Student: What chemical problem does this site on the DUF3764 domain-containing protein from Synechococcus pose for a nanobody?

Tutor: It mixes greasy side chains with charged ones and exposed loop backbone. A binder has to cover the nonpolar parts without leaving polar groups buried and unpaired. All structures and binding outcomes here are computed, not measured.

Student: These are the sequences, numbered straight along each chain, without an antibody scheme.

Target: MSVLVMTVTTVITLKINVPFSEWVKSFDSDLGAQRHAEFGIKPLYRGVSKADRSKIVVIHQAPEGAADAFIQKYGEWISSHGVDLSTAEVGEWLEE

Starting nanobody: EVQLVESGGGLVQAGGSLRLSCVASGITDSNQFMAWYRQPPGNERDWVATIVDEVTFYADSVKGRFTVSRDNAKNTLYLQMNSLEPEDTATYYCWDIRRGIWGQGTLVTVSS

The predicted pose of the binder on its target:
């Protein structure tokens, strides 16, 4: 019997150095959608902090570890759209 | 250590079908997060399909024509390729996403 891959809710916070509306164009792009699908990532939410317009949150439903693998492979692409990856905080959450 | 070996590539006419295999050796506790990629001549590797347990994802260019599946008893990942077009000509690779391990590739040539 194979060990199944655990699905988690992943919450990621990041800082951006472009307006949220410009970052959203890349996040919502066809290329972005394909790259998320490549890692089994289903985006659930994208938002910007009301208190700090440079801080964003992204919420996924994804295989355990997929967000880290995505960032590792596509970090240059992510950074090219204004994300400061040194500010990334990634948490994986279980729904019980 | 897990190693991946692809096979099943070859020459096929447009409209034809092929099934590729990717056999994993050195089996560990989980090998269920896998993908197929392809590298057309003179181009970069492109994503083709991903399988996570029983859930599958496909690049738009292959949806409806390609099917990824897995035989757990044989530790083998398959790519069934139907309605092949010359643009599908490439070396096809399997990838173990968690381990970051690639196979050596199998060449598919689709002639008109």
């Amino acid at each position: 019997m194979s060990v199944l891959v655990m699905t988690v809710t992943t919450v990621i916070t990041l800082k951006i150095n472009v307006p949220f509306s410009e970052w959203v164009k890349s996040f919502d792009s066809d290329l972005g959608a394909q790259r998320h699908a490549e890692f089994g990532i289903k985006p659930l939410y994208r938002g910007v902090s009301k208190a700090d317009r440079s801080k964003i949150v992204v919420i996924h439903q994804a295989p355990e570890g997929a967000a880290d693998a995505f960032i590792q492979k596509y970090g240059e692409w992510i950074s090219s759209h204004g994300v400061d990856l040194s500010t990334a905080e990634v948490g994986e959450w279980l729904e019980e | 250590e897990v190693q991946l070996v692809e096979s099943g590539g070859g020459l096929v006419q447009a409209g034809g079908s092929l099934r590729l295999s990717c056999v994993a050796s050195g089996i560990t506790d989980s090998n269920q997060f896998m993908a197929w990629y392809r590298q057309p001549p003179g181009n970069e590797r492109d994503w083709v399909a991903t399988i996570v347990d029983e859930v599958t994802f496909y690049a738009d260019s292959v949806k409806g024509r390609f099917t990824v599946s897995r035989d757990n008893a044989k530790n083998t990942l398959y790519l069934q390729m139907n309605s092949l077009e010359p643009e599908d000509t490439a070396t096809y690779y399997c990838w173990d996403i968690r381990r970051g391990i690639w196979g050596q590739g199998t060449l598919v040539t689709v002639s008109s």

How do they meet?

Tutor: Binder F33 in CDR1 lies against target F39, P63 and A66, while CDR2 meets target L4 and V5. Framework Y37 hydrogen-bonds to the target's helical residues E38 and K73, and framework W47 covers target A37 and E38.

Student: The first trial combines F57Y in CDR2 with R98L in CDR3. What happens?

Tutor: Predicted binding is improved, and this becomes the parent sequence. Y57 touches target A37, G40 and K42, as phenylalanine did. R98 had no stable partner, but L98 rests on target G65, where the lack of a side chain may let leucine approach closely. Binder S30 also gains contact with target V3. This trial cannot divide the credit.

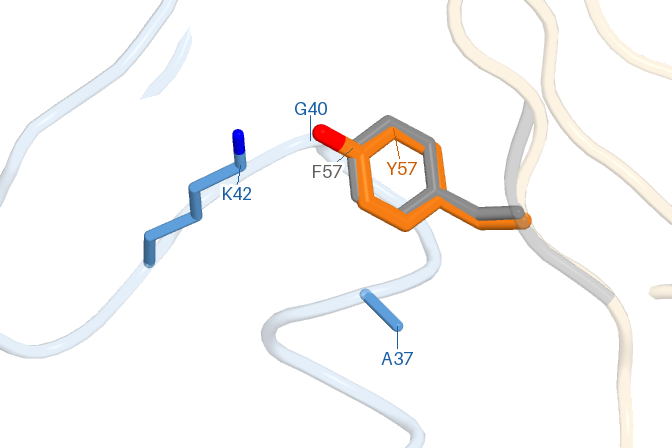
F57Y beside target A37, G40 and K42, with the old side chain gray, the new one orange and target residues blue. Only one of the repeated predictions is pictured each time, with dashes for its possible hydrogen bonds; some don't hold up in repeat predictions, and the text doesn't count them.

Student: What about D53N in CDR2?

Tutor: It is predicted to be beneficial and is carried forward. Like aspartate, asparagine touches target L4 and V5 and hydrogen-bonds to the V5 backbone. Binder Q32 trades its bond to target S2 for contact with L4. A neutral amide probably costs less to bury beside these nonpolar residues than a charge.

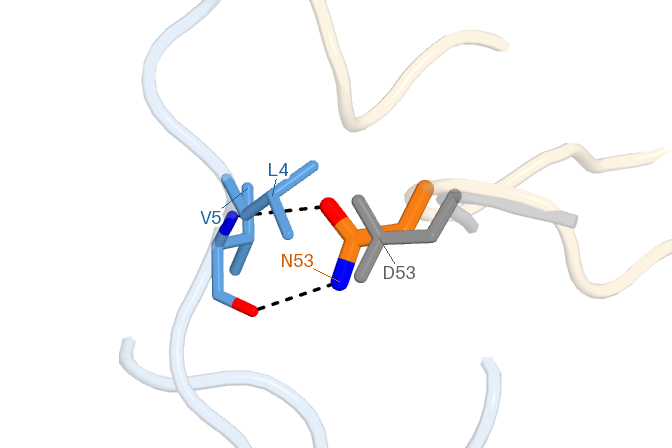
D53N with target L4 and V5.

Student: And S30E and F33G in CDR1, with I97V in CDR3?

Tutor: Predicted binding is sharply reduced, and no reliable complex emerges. In the parent sequence, S30 bonds to the target's V3 backbone, while F33 and I97 both touch target F39. Deleting the F33 ring is a plausible cause, but the mutations are not separated.

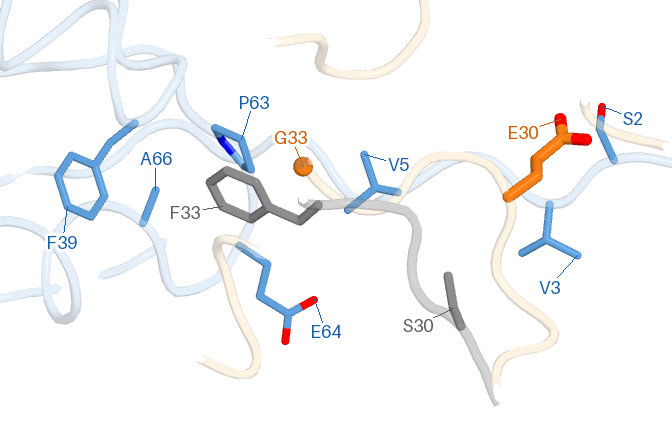
F33G and S30E near target V3, F39, P63 and A66.

Student: How do Q32L, F33L and E54D fare?

Tutor: Together they are predicted to be deleterious. L32 extends its contacts from target L4 to S2 and V3, but L33 retains only target P63, losing F39 and A66. CDR2 position 54 has no lasting contact either way. Binder S30 also loses its backbone bond. Extra contact along the target's N-terminal loop apparently cannot offset these losses.

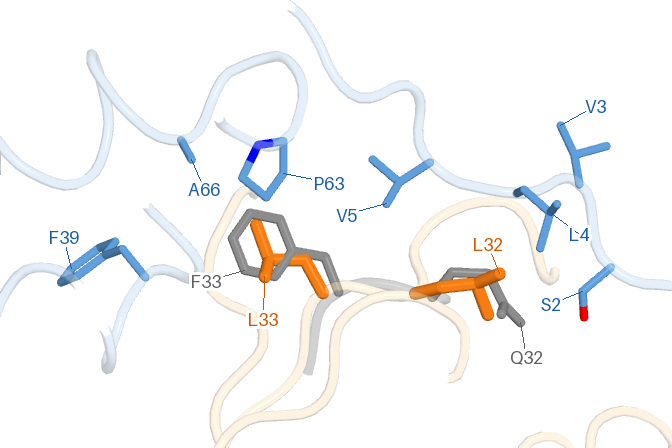
F33L and Q32L with target S2, V3, L4, F39, P63 and A66.

Student: What comes of S30R, E54D and I97V?

Tutor: Predicted binding is improved, so all three enter the parent sequence. R30 gives up serine's bond and only grazes target V3, D54 stays unengaged, and V97 touches target F39 as isoleucine did. Nearby, binder D29 gains a backbone-to-backbone hydrogen bond with target V3, and binder N31 and Q32 bond to target S2. CDR1 seems to settle better, though no single mutation can be credited.

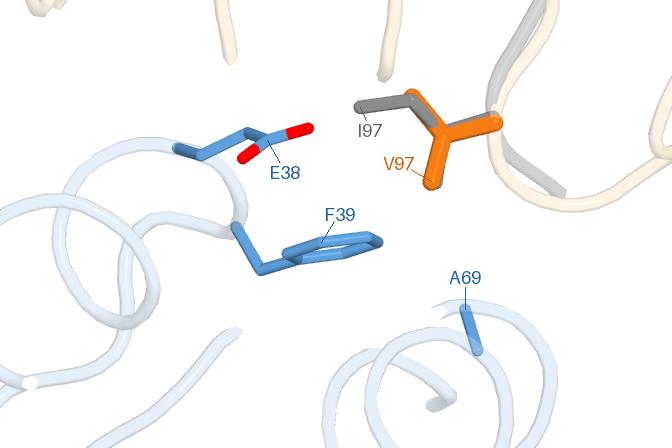
I97V near target E38, F39 and A69.

Student: What does N53L do?

Tutor: It is predicted to be strongly deleterious. Leucine only brushes target V5 and T7, losing asparagine's contact with L4 and its bond to the V5 backbone. The bonds from binder D29, N31 and Q32 vanish too. Despite its greasy neighbours, this position seems to need a side chain that can pair with backbone.

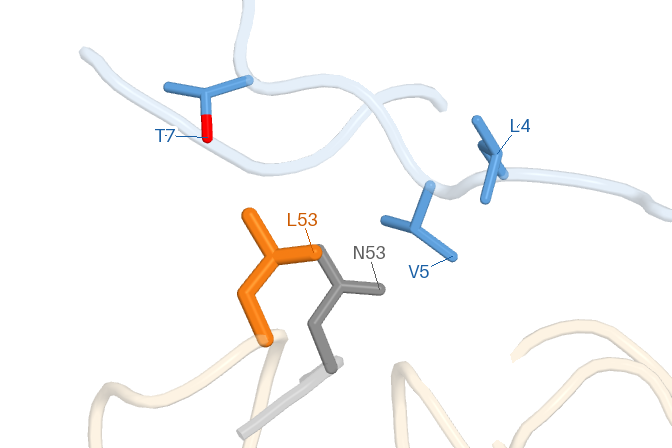
N53L beside target L4, V5 and T7.

Student: And F33E?

Tutor: Predicted binding is greatly reduced, with no dependable placement of the nanobody. The ring that covered target F39, P63 and A66 gives way to a carboxylate, which would probably shed water there without finding a partner.

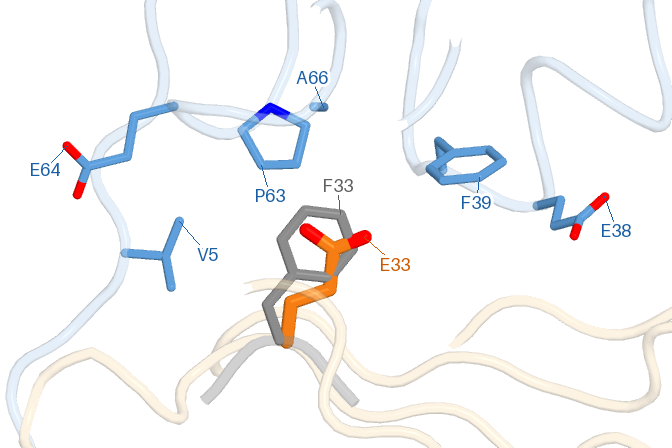
F33E, overlaid on the parent's pose, near target F39, P63 and A66.

Student: Suppose CDR1 takes D29N and F33R.

Tutor: The pair is predicted to be highly deleterious, and the binding geometry is uncertain. D29 bonded to target V3 through its backbone, which asparagine could also do. Suspicion therefore falls on arginine, a charge facing the nonpolar patch that F33 covered, though it is not isolated.

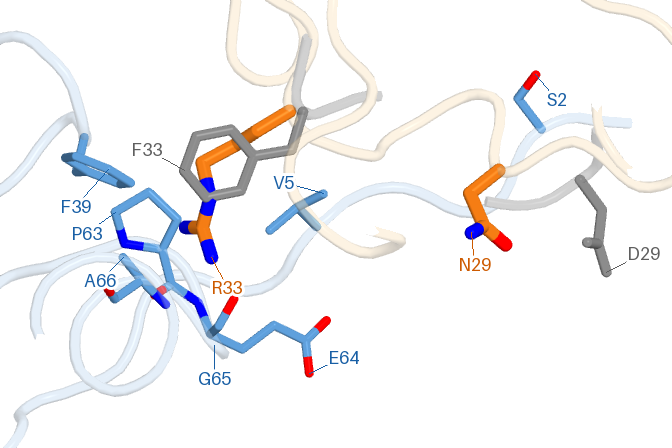
F33R and D29N, overlaid on the parent's pose, near target S2, F39, P63 and A66.

Student: What about F33R with V52Y and N53I in CDR2?

Tutor: Predicted binding is severely reduced, without a trustworthy complex. The mutations remove the F33 ring, enlarge the valine that sat against target V5 and P63, and take away the amide at the V5 backbone. Any of these could contribute.

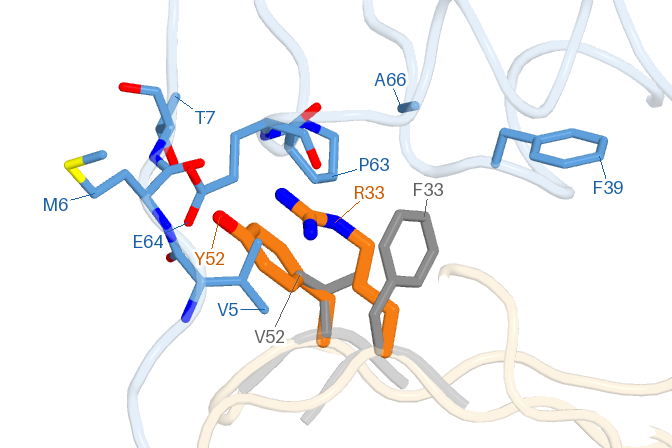
F33R and V52Y, overlaid on the parent's pose, near target V5, F39 and P63.

Student: How does F33M do?

Tutor: It is predicted to be deleterious, though less so than glutamate. Methionine keeps target F39 and P63 but misses A66. Being nonpolar seems to help, yet a flexible chain presumably covers this patch less well than a flat ring.

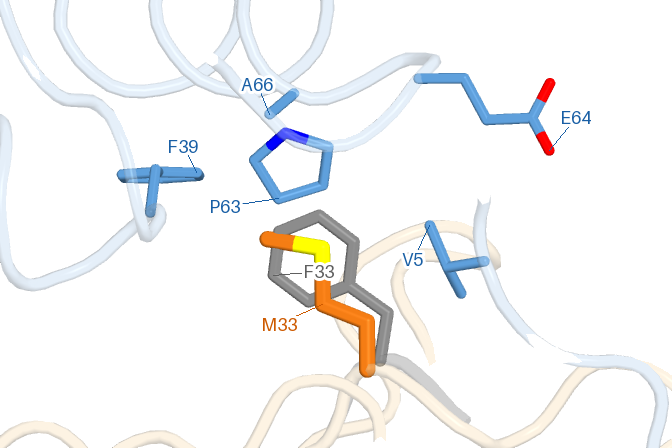
F33M with target F39, P63 and A66.

Student: And V52Q?

Tutor: Predicted binding is much reduced. Glutamine keeps valine's contacts with target V5 and P63 and even adds a hydrogen bond to the V5 backbone, while binder D29 loses its bond to target V3. The contacts hardly explain so large a drop, but a longer, polar side chain may fit poorly between two nonpolar residues.

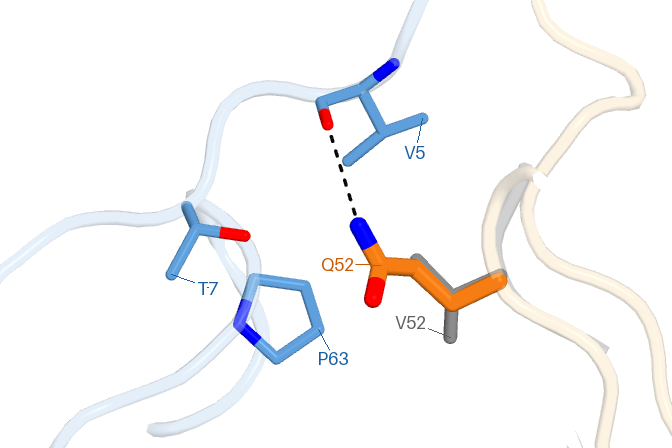
V52Q with target V5, T7 and P63.

Student: What follows from L98R?

Tutor: This reversion is predicted to be deleterious. Arginine gives up leucine's contact with target G65 and scarcely reaches target V5. The bonds from binder D29 and N31 disappear, as does binder V52's contact with V5. This suggests leucine contributed to the first trial's gain.

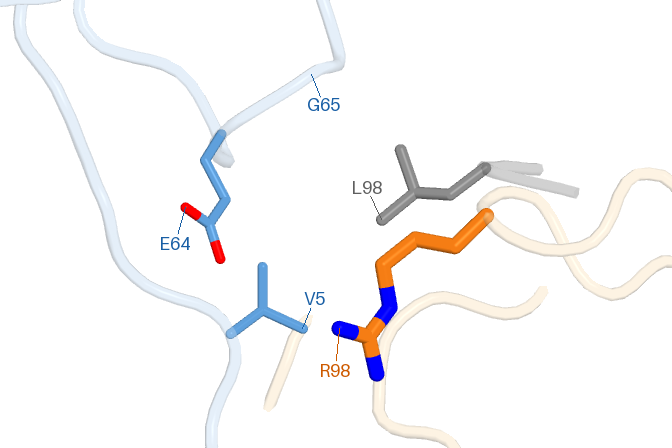
L98R near target V5, E64 and G65.

Student: What of N31Y, F33S and N53P?

Tutor: They are predicted to be strongly deleterious, leaving no credible arrangement. They remove the amides that bonded to target S2 and the V5 backbone, along with the ring on target F39. Proline may also distort CDR2, but the causes cannot be untangled.

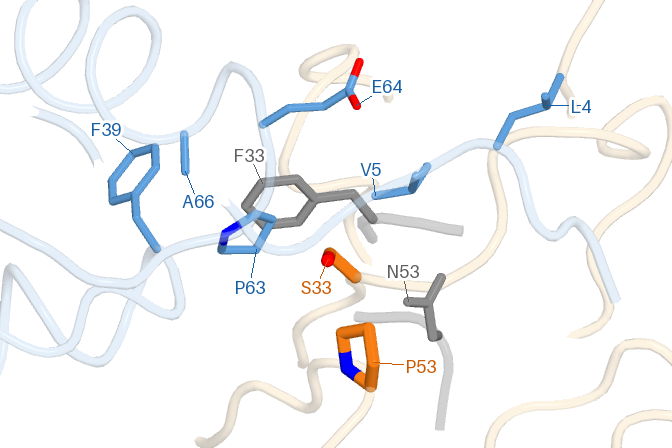
F33S and N53P near target L4, V5, F39, P63 and A66.

Student: And R30K?

Tutor: It is predicted to be neutral, and the parent sequence keeps R30. Arginine only skimmed target V3, and lysine makes no persistent contact, so little seems to depend on which is present.

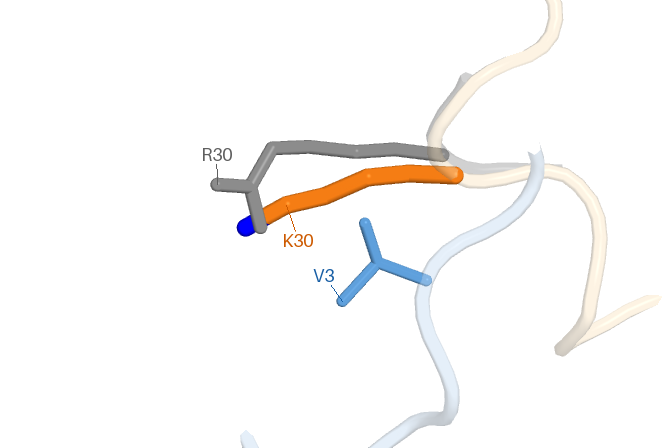
R30K near target V3.

Student: How about D29I, V52Y and L98H?

Tutor: Predicted binding is markedly reduced. I29 loses the backbone pairing with target V3. Y52 keeps target P63 but exchanges V5 for G40, and H98 swaps contact with target G65 for a bond to the E64 backbone. Binder N31 and Q32 both release target S2. The nanobody may shift to accommodate tyrosine, though any of the three could be responsible.

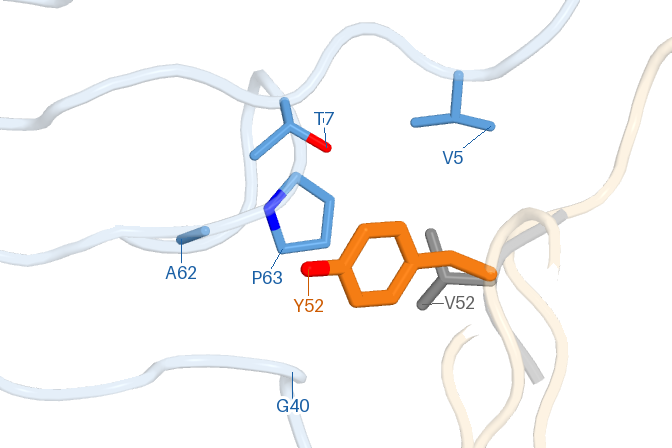
V52Y with target V5, G40 and P63.

Student: And Q32V, F33L and N53Q?

Tutor: The combination is predicted to be very deleterious. V32 touches target V5 instead of bonding to S2, and L33 retains only target F39. Q53 touches target V5 but loses L4 and the backbone bond, perhaps because it is a carbon too long. Binder D29 and N31 lose their bonds as well.

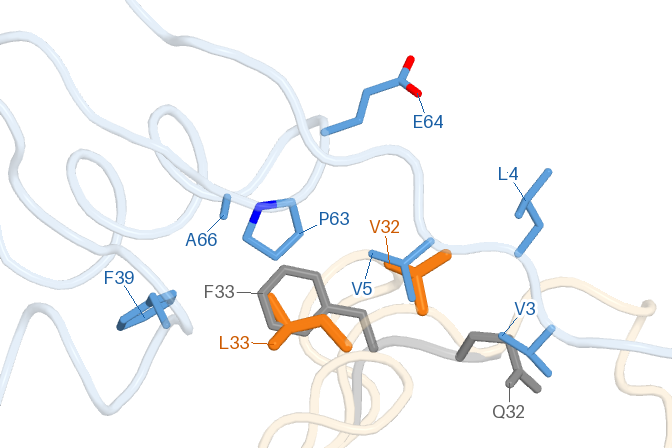
F33L and Q32V with target V5, F39, P63 and A66.

Student: Which design is best overall?

Tutor: The one from the fifth trial, carrying S30R, D53N, E54D, F57Y, I97V and R98L. Its predicted binding is greatly improved over the start, and its interface is modelled with confidence.

Final nanobody: EVQLVESGGGLVQAGGSLRLSCVASGITDRNQFMAWYRQPPGNERDWVATIVNDVTYYADSVKGRFTVSRDNAKNTLYLQMNSLEPEDTATYYCWDVLRGIWGQGTLVTVSS

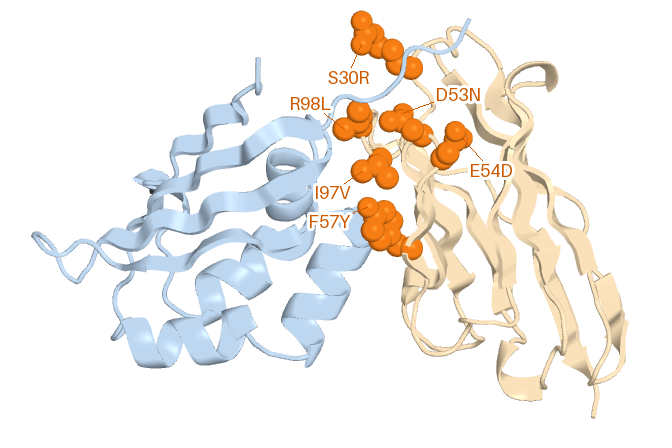
The final complex, with the target pale blue, the binder pale orange and side chains that differ from the start as orange spheres.

Student: So what does this target want from a binder?

Tutor: The predictions favor phenylalanine at binder 33 against target F39, P63 and A66, a compact valine at 52 against target V5 and P63, and leucine at 98 on target G65. At 53 they favor a short, neutral amide that bonds to the target's V5 backbone.

The best model also pairs binder D29's backbone with target V3, and binder N31 and Q32 with target S2. Binder W95 and V97 touch target F39, and Y57 touches target G40. Binder Y37, W47 and T50 surround target E38, though they are never varied.

The predictions argue against replacing the ring at 33, especially with a charge, against longer polar side chains at 52, and against leucine at 53 or arginine at 98. An added hydrogen bond does not appear worth having if it disturbs the fit around it.